The target was the CRISPR-associated endoribonuclease Cas2 from Desulfovibrio: MDGHYLVLYDIADNRRLARAASIVLDYGVRVQRSVYEVYLTQHTLQVLQCRLAAVIDPEEDGVKIFPLCESCAGRRRACGATLPQASEPLPWTVI

The starting binder was an antibody Fv: VH: EVQLVESGGGVVQPGRSLRLSCAASEFTFSDYTMHWVRQAPGKGLEWVALIIHKGNIKYYADSVKGRFTISRDNSKNTLYLQMNSLRAEDTAVYYCAREFFDTESGSFGLDVWGQGTTVTVSS VL: EIVMTQSPAFMSATPGDKVNISCKASQDIDTDLNWYQQKPGEAAIFIIQEVSTVRPGISPRFSGSGYGTDFTLTINNIESEDAAYYFCLQNEALPWTFGGGTKVEIK

Structure prediction before any mutation:
């Protein structure tokens, strides 16, 4: 069963940034700079996390993955088309 | 040479349906996100929709959401746009375009465009 | 959505002129801006990538500059084959949006 997720990253190096984007594009669409909507099974979520972990620098880079319900997706508000950041804790991080 | 060729345009009455096709050649179609873009007479360009390489994720402009469906058949190297409940404001030249992603810089673009197919919605 | 305002809508130039086309974003789009050339009845051509990178096969007479909200396409030593419509495109956020276009004529 596919889940809907929002992937956000802040990557300090341009080459790592391009490699991270290339990985996430296999699973979803870039909705704005460093922000992606992806649809994943539990298995492909684990694969995505492993692939991202292999290319980021854990001391300089951050990746956050948020589950996104259908009602939450329909309530998105933006100043300049940016989805507001969720404030609730999430169980997912890049190791 | 990489090419995109649109077809299926024509003159239709409001409320009717039309299906556009875009035939791709000389590149691996199944590797690319594809877009539809339209241009109304005397107006600027408007982005319409995208579909990712696998075909499972689609995104639409608000002006067409619920009426248009983008789809692809990777075995036939063809992109489609099903246009239902057509309105006069849908009158435009419709272009298909290939998404470009630069693996060195991380930047995006539309690097290959077709010549377009004309849709006219009038009574 | 991000509104792209392009100016002028129309200009006439003499061969050899330097021409500037402006594109202004309604909000900060960093460097997520591309330029396109389109001649009547033809497919659009991707000429400038990410503000300033000239695409392969495009004349070095074309250049671009800008950041954030203000962007410029420059055509140096303009030639008759440069007569076309020129569009900017922002890809910072969906929906991607275009400038209104600039028609360039050569006298």
């Amino acid at each position: 069963m596919d889940g809907h997720y929002l992937v956000l990253y802040d990557i300090a190096d341009n080459r790592r940034l391009a490699r991270a984007a290339s990985i996430v594009l296999d699973y979803g669409v870039r909705v704005q700079r460093s922000v992606y909507e992806v649809y994943l099974t539990q298995h492909t979520l684990q694969v995505l996390q492993c692939r991202l972990a292999a290319v980021i620098d854990p001391e300089e880079d951050g990746v956050k993955i948020f589950p996104l319900c259908e009602s939450c997706a329909g309530r998105r508000r933006a100043c300049g088309a940016t989805l507001p950041q969720a404030s609730e804790p999430l169980p997912w991080t890049v190791i | 040479e990489v090419q995109l060729v649109e077809s299926g345009g024509g003159v239709v009455q409001p409320g009717r349906s039309l299906r556009l096709s875009c035939a791709a050649s000389e590149f691996t179609f199944s590797d690319y996100t594809m877009h539809w873009v339209r241009q109304a007479p005397g107006k600027g360009l408007e982005w319409v929709a995208l579909i990712i390489h696998k075909g499972n994720i689609k995104y639409y402009a608000d002006s067409v959401k619920g009426r248009f469906t983008i789809s692809r058949d990777n075995s036939k190297n063809t992109l489609y746009l099903q246009m239902n409940s057509l309105r006069a404001e849908d009158t435009a030249v419709y272009y298909c375009a290939r998404e470009f992603f630069d693996t060195e810089s991380g930047s995006f673009g539309l690097d290959v465009w077709g010549q377009g197919t004309t849709v006219t919605v009038s009574s | 959505e991000i509104v792209m305002t392009q100016s002028p809508a129309f200009m006439s130039a003499t061969p050899g002129d330097k021409v500037n086309i402006s594109c202004k974003a309604s909000q900060d789009i960093d460097t997520d801006l591309n330029w396109y050339q389109q001649k009547p009845g033809e497919a659009a051509i991707f000429i400038i990538q990410e503000v300033s990178t000239v695409r392969p096969g495009i004349s070095p007479r074309f250049s671009g500059s800008g950041y954030g909200t203000d962007f410029t396409l420059t055509i140096n030593n303009i030639e008759s084959e440069d007569a076309a419509y020129y569009f900017c495109l922002q890809n910072e956020a969906l929906p991607w949006t275009f400038g209104g276009g600039t028609k360039v004529e050569i006298k």

The site on Cas2 comprised a helix bearing A21, S22, L25 and D26, a strand from G28 to Q32, the loop residue R33, and a strand carrying E37 to Y39. VH covered the helix and the surface around V29, largely with hydrophobic side chains. VL met R30 to R33 with salt bridges and backbone hydrogen bonds. Numbering is sequential along each chain.

All structures and binding effects described here were inferred by computation, not measured.

## VH E104L

The first variant swapped E to L at VH position 104, in CDR-H3, where the glutamate only grazed Cas2 R15 and A18. Predicted binding was preserved, so the starting design remained the current lead. The leucine merely brushed A18, probably too peripheral a contact for added hydrophobicity to matter.

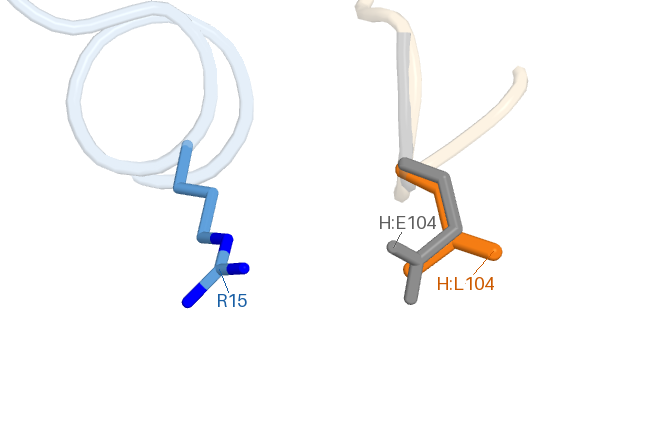
VH E104L beside Cas2 R15, with the old side chain gray, the new one orange and the target blue. Dashes in these pictures mark polar contacts in a single prediction; the discussion ignores those that don't recur across predictions.

## VH K54R

In CDR-H2, K to R at VH position 54 replaced a lysine hydrogen-bonded to the backbone of Cas2 D26. Checked in silico, it looked like a wash and was set aside. The arginine hardly reached D26, suggesting that the original hydrogen bond contributed little.

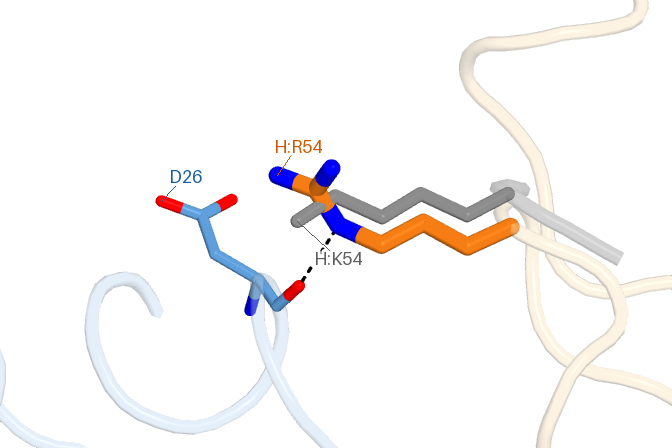
VH K54R beside Cas2 D26.

## VH I57E

The swap of I to E at VH position 57 altered a residue resting against Cas2 G28, V29 and Y39. It was expected to weaken binding greatly and was discarded. No reliable bound arrangement emerged. A plausible cause was the cost of stripping water from a carboxylate on a largely nonpolar patch.

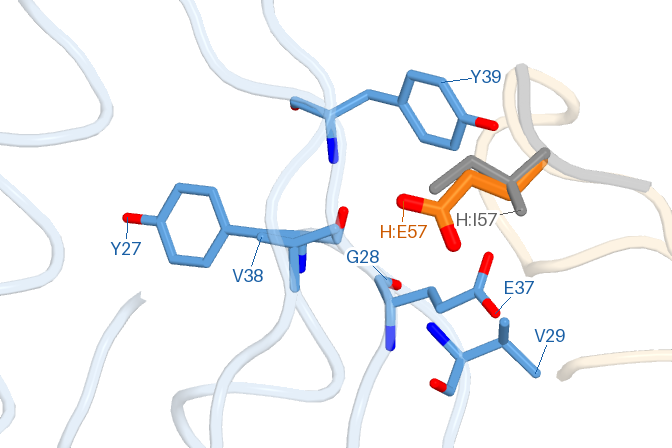
VH I57E, laid onto the earlier design's pose, with Cas2 G28, V29 and Y39.

## VH I52R

This variant changed I to R at VH position 52, which lay against Cas2 G28 and V29. The prediction showed no real change from the current lead, and isoleucine stayed.

The arginine hydrogen-bonded to the target backbone at L25, D26 and G28 and contacted Y27 through V29. However, VH L50 lost its contact with V29, and VH H53 and K54 lost theirs with D26. The gains and losses may have cancelled.

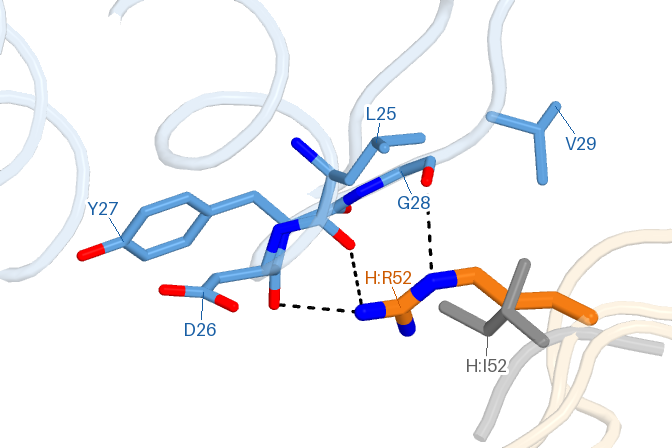
VH I52R with Cas2 L25 through V29.

## VH T103S

T to S at VH position 103 trimmed a CDR-H3 residue that only skimmed Cas2 A18. Modelled binding held steady, and the swap was not kept. Serine made the same marginal contact, so the missing methyl group had apparently done little.

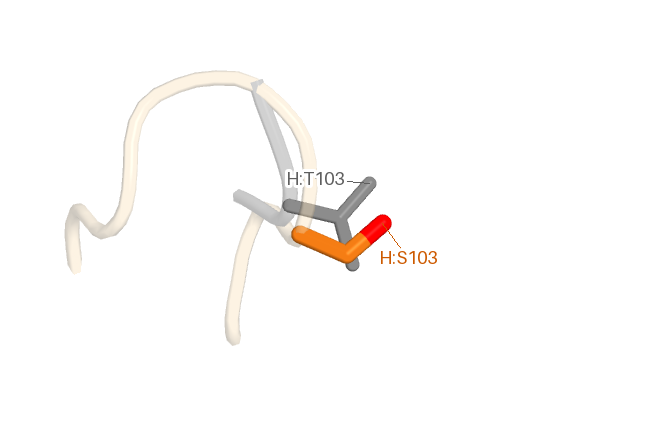
VH T103S, with no target residue near enough to draw.

## VH L50S

L to S at VH position 50 replaced a leucine seated against Cas2 V29. In silico, this looked like a major downgrade, and it was dropped. The variant could not be placed on the target with confidence. Small, polar serine probably failed to give V29 the hydrophobic cover that leucine had supplied.

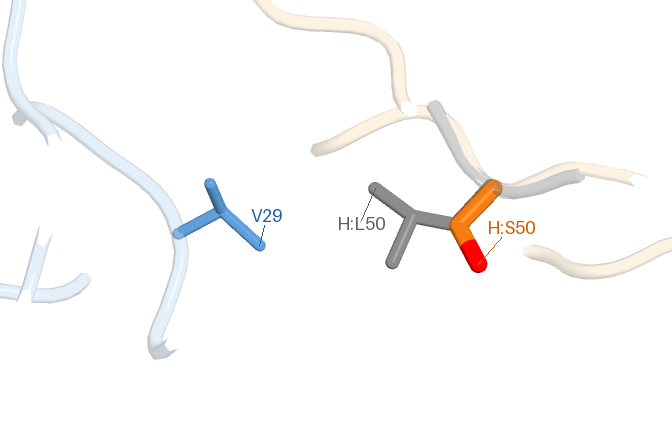
VH L50S, laid onto the earlier design's pose, with Cas2 V29.

## VL D32E

In CDR-L1, D to E at VL position 32 lengthened an acid that formed salt bridges with Cas2 R30 and R33. The swap was expected to leave binding as it was, and aspartate stayed. Glutamate paired with R30 alone. Losing the bridge to R33 may have been tolerable because VL D30 and E92 also engaged that arginine.

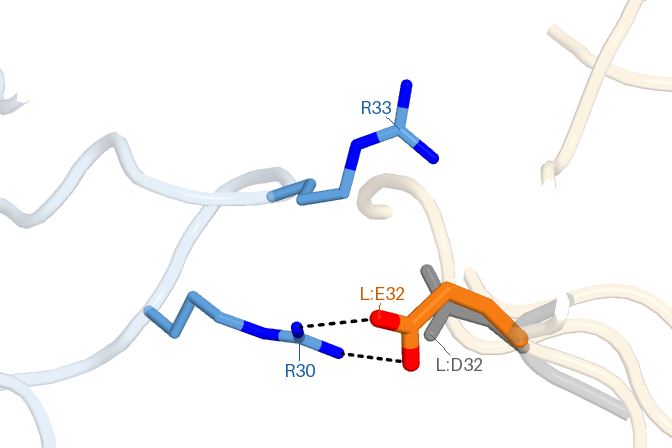
VL D32E with Cas2 R30 and R33.

## VH N56T

N to T at VH position 56 changed a CDR-H2 residue with no consistent target contact. The computed result was an improvement, and this variant became the current lead.

The threonine settled against Cas2 Y39, and VH H53 gained a hydrogen bond to the backbone of D26. VH I57 exchanged target contacts, leaving G28 and V29 for E37 and V38. Threonine's methyl group suits an aromatic neighbor, although the benefit could also have come from these adjustments along the loop.

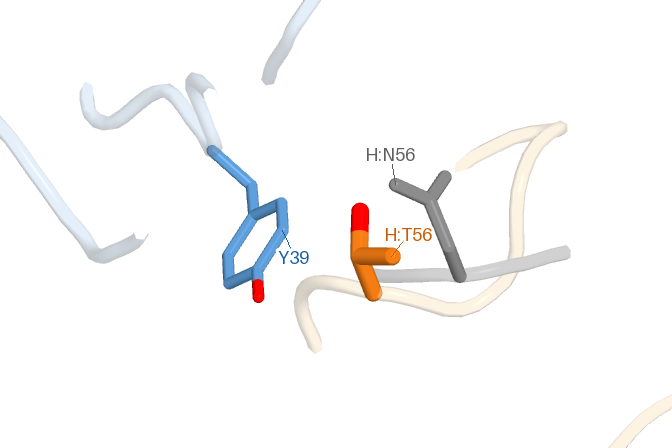
VH N56T beside Cas2 Y39.

## VH I52N

With VH T56 in place, I to N at VH position 52 revisited the isoleucine touching Cas2 G28 and V29. Predicted binding was enhanced, and the variant, carrying both swaps, became the current lead.

Asparagine retained only the V29 contact, while VH I57 regained G28. A compact polar residue may have let the loop sit more comfortably, whereas the long arginine tried earlier had cost its neighbors their contacts. The contacts alone did not settle the explanation.

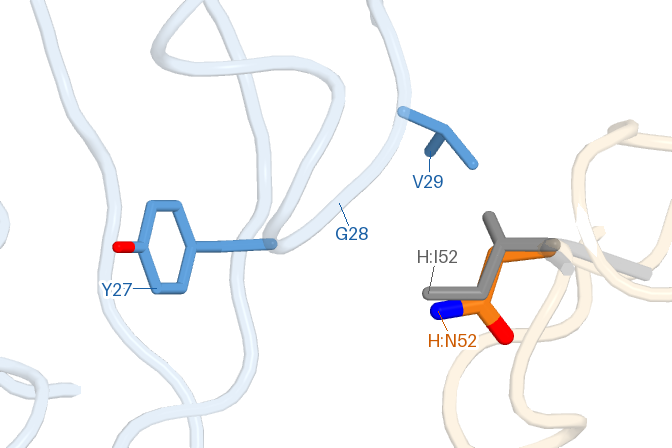
VH I52N with Cas2 Y27, G28 and V29.

## VL D32E revisited

D to E at VL position 32 was tried again in the current lead, where aspartate still bridged Cas2 R30 and R33. Computationally it again looked like a wash and was left out. Glutamate once more kept only the R30 bridge, suggesting that the VH swaps had not changed this position's tolerance.

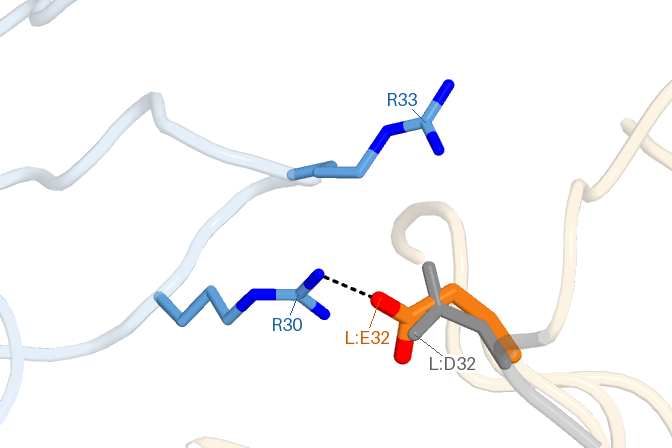
VL D32E with the target arginines R30 and R33.

## VH F101L

F to L at VH position 101 removed a CDR-H3 ring lying on A21, S22 and L25 of the Cas2 helix. This was expected to weaken binding, so phenylalanine stayed.

Leucine touched the same three residues, and VH H53, I57 and F108 each added a contact. However, VH T56 lost Cas2 Y39, and VL E92 lost its salt bridge to R33. The broad ring probably covered the helix better and may have helped position the rest of the interface.

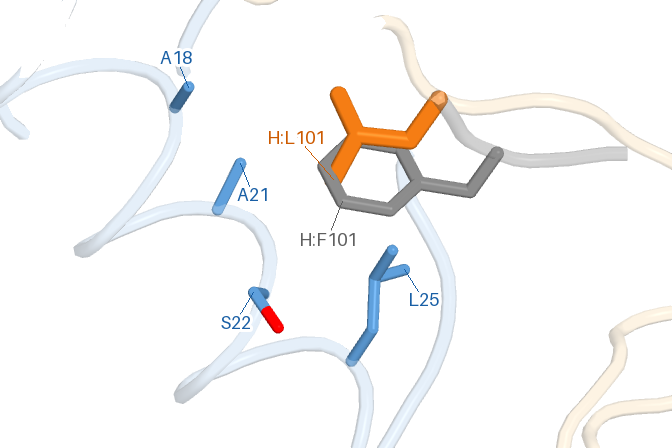
VH F101L with Cas2 A18, A21, S22 and L25.

## VL E92Y

In CDR-L3, E to Y at VL position 92 replaced a residue holding Cas2 R33 through packing, a salt bridge and a hydrogen bond between backbones. The variant was predicted to be about level with the current lead and was not adopted. Tyrosine kept the packing and backbone bond, so the charge seemed dispensable, perhaps because other VL acids remained nearby.

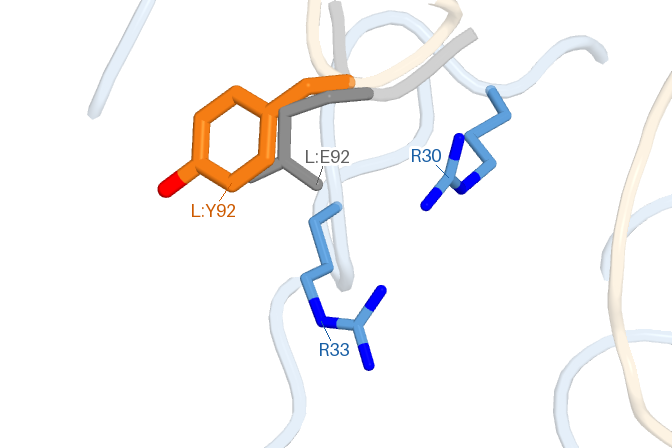
VL E92Y with Cas2 R30 and R33.

## VH I57A

I to A at VH position 57 shortened a side chain that by then contacted Cas2 G28, E37 and V38. Modelled binding was sharply diminished, and the swap was rejected.

The binder shifted, with alanine meeting target residues G28, V29 and Y39. VH F101 reached Cas2 A18, while VH T56 lost Y39. Together with the glutamate variant, this suggested that position 57 needed both bulk and nonpolar character.

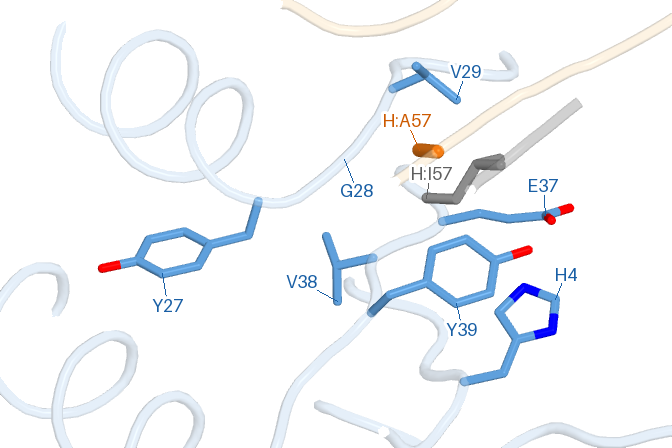
VH I57A with Cas2 H4, Y27 through V29, and E37 through Y39.

## VL L94W

L to W at VL position 94 enlarged a residue that leaned on Cas2 V31 and shared a backbone hydrogen bond with it. In silico, it looked like a severe downgrade, and leucine was retained.

Tryptophan kept both interactions and added a hydrogen bond to the target backbone at R30. Yet VH Y59 lost a contact with Cas2 V29, and VL A93 lost Q32. The large indole probably crowded a region where both chains met the target.

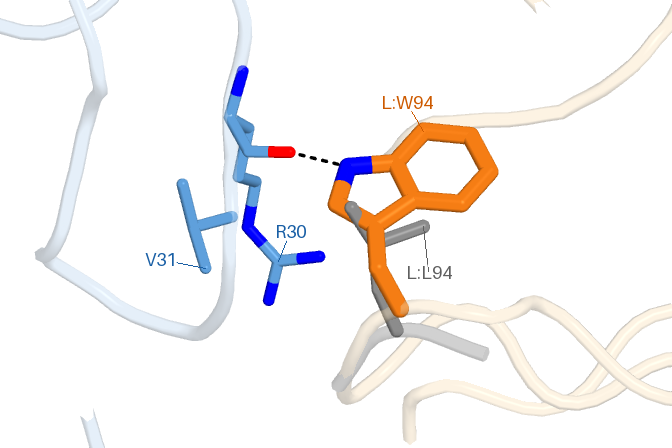
VL L94W with Cas2 R30 and V31.

## VL E92D

E to D at VL position 92 shortened the acid that lay against Cas2 R33 and bonded to it through both charge and backbone. Binding was expected to stay much the same, and the current lead stood.

Aspartate kept the salt bridge and backbone bond but lost the packing. At Cas2 R30, VL N91 gained a hydrogen bond as VL D32 lost its bridge, while VH I57 picked up Cas2 V29. The polar network apparently rearranged at little net cost.

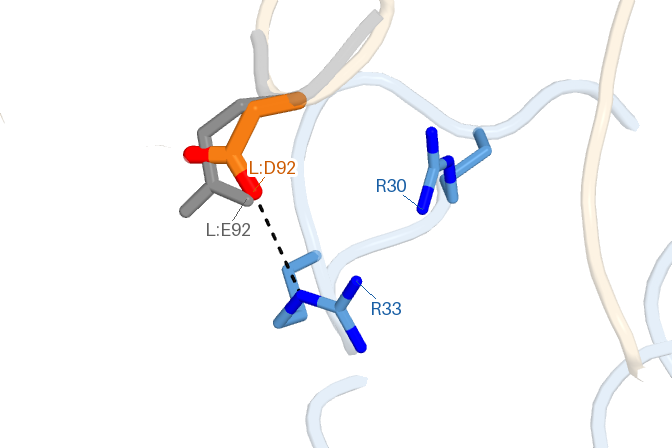
VL E92D with Cas2 R30 and R33.

## The resulting design and what Cas2 favored

The best design carried VH I52N and N56T: VH: EVQLVESGGGVVQPGRSLRLSCAASEFTFSDYTMHWVRQAPGKGLEWVALINHKGTIKYYADSVKGRFTISRDNSKNTLYLQMNSLRAEDTAVYYCAREFFDTESGSFGLDVWGQGTTVTVSS VL: EIVMTQSPAFMSATPGDKVNISCKASQDIDTDLNWYQQKPGEAAIFIIQEVSTVRPGISPRFSGSGYGTDFTLTINNIESEDAAYYFCLQNEALPWTFGGGTKVEIK

It was predicted to bind far better than the start, with moderate confidence in the modelled interface.

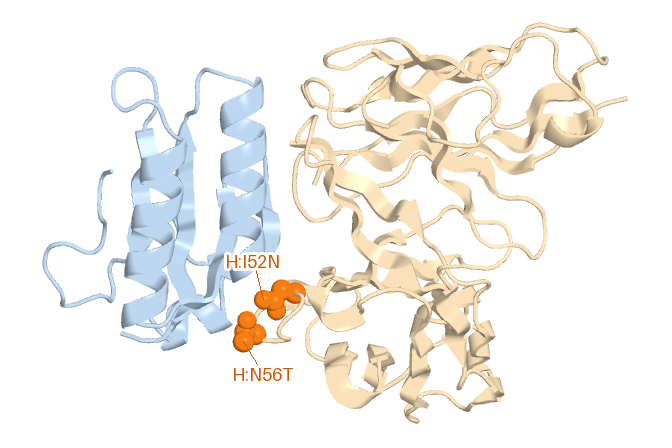
The final complex, with Cas2 pale blue, the binder pale orange and the changed side chains, VH N52 and T56, as orange spheres.

The predictions favored hydrophobic cover on the Cas2 strands: VH L50 on V29, VH I57 across G28, E37 and V38, and VL L94 on V31. On the helix, they preferred aromatic F101 to leucine in VH, with the untested VH F108 also covering L25. Compact polar residues suited VH positions 52 and 56, with asparagine beside Cas2 V29 and threonine against Y39.

VL D30, D32 and E92 supplied acidic partners for the target's R30 and R33 patch, and CDR-L3 added backbone hydrogen bonds. The swaps tried among these acids made little predicted difference, as did those at VH 54, 103 and 104. The changes to avoid were a small polar residue at VH 50, an acid or a small side chain at VH 57, loss of the ring at VH 101, and a bulky ring at VL 94.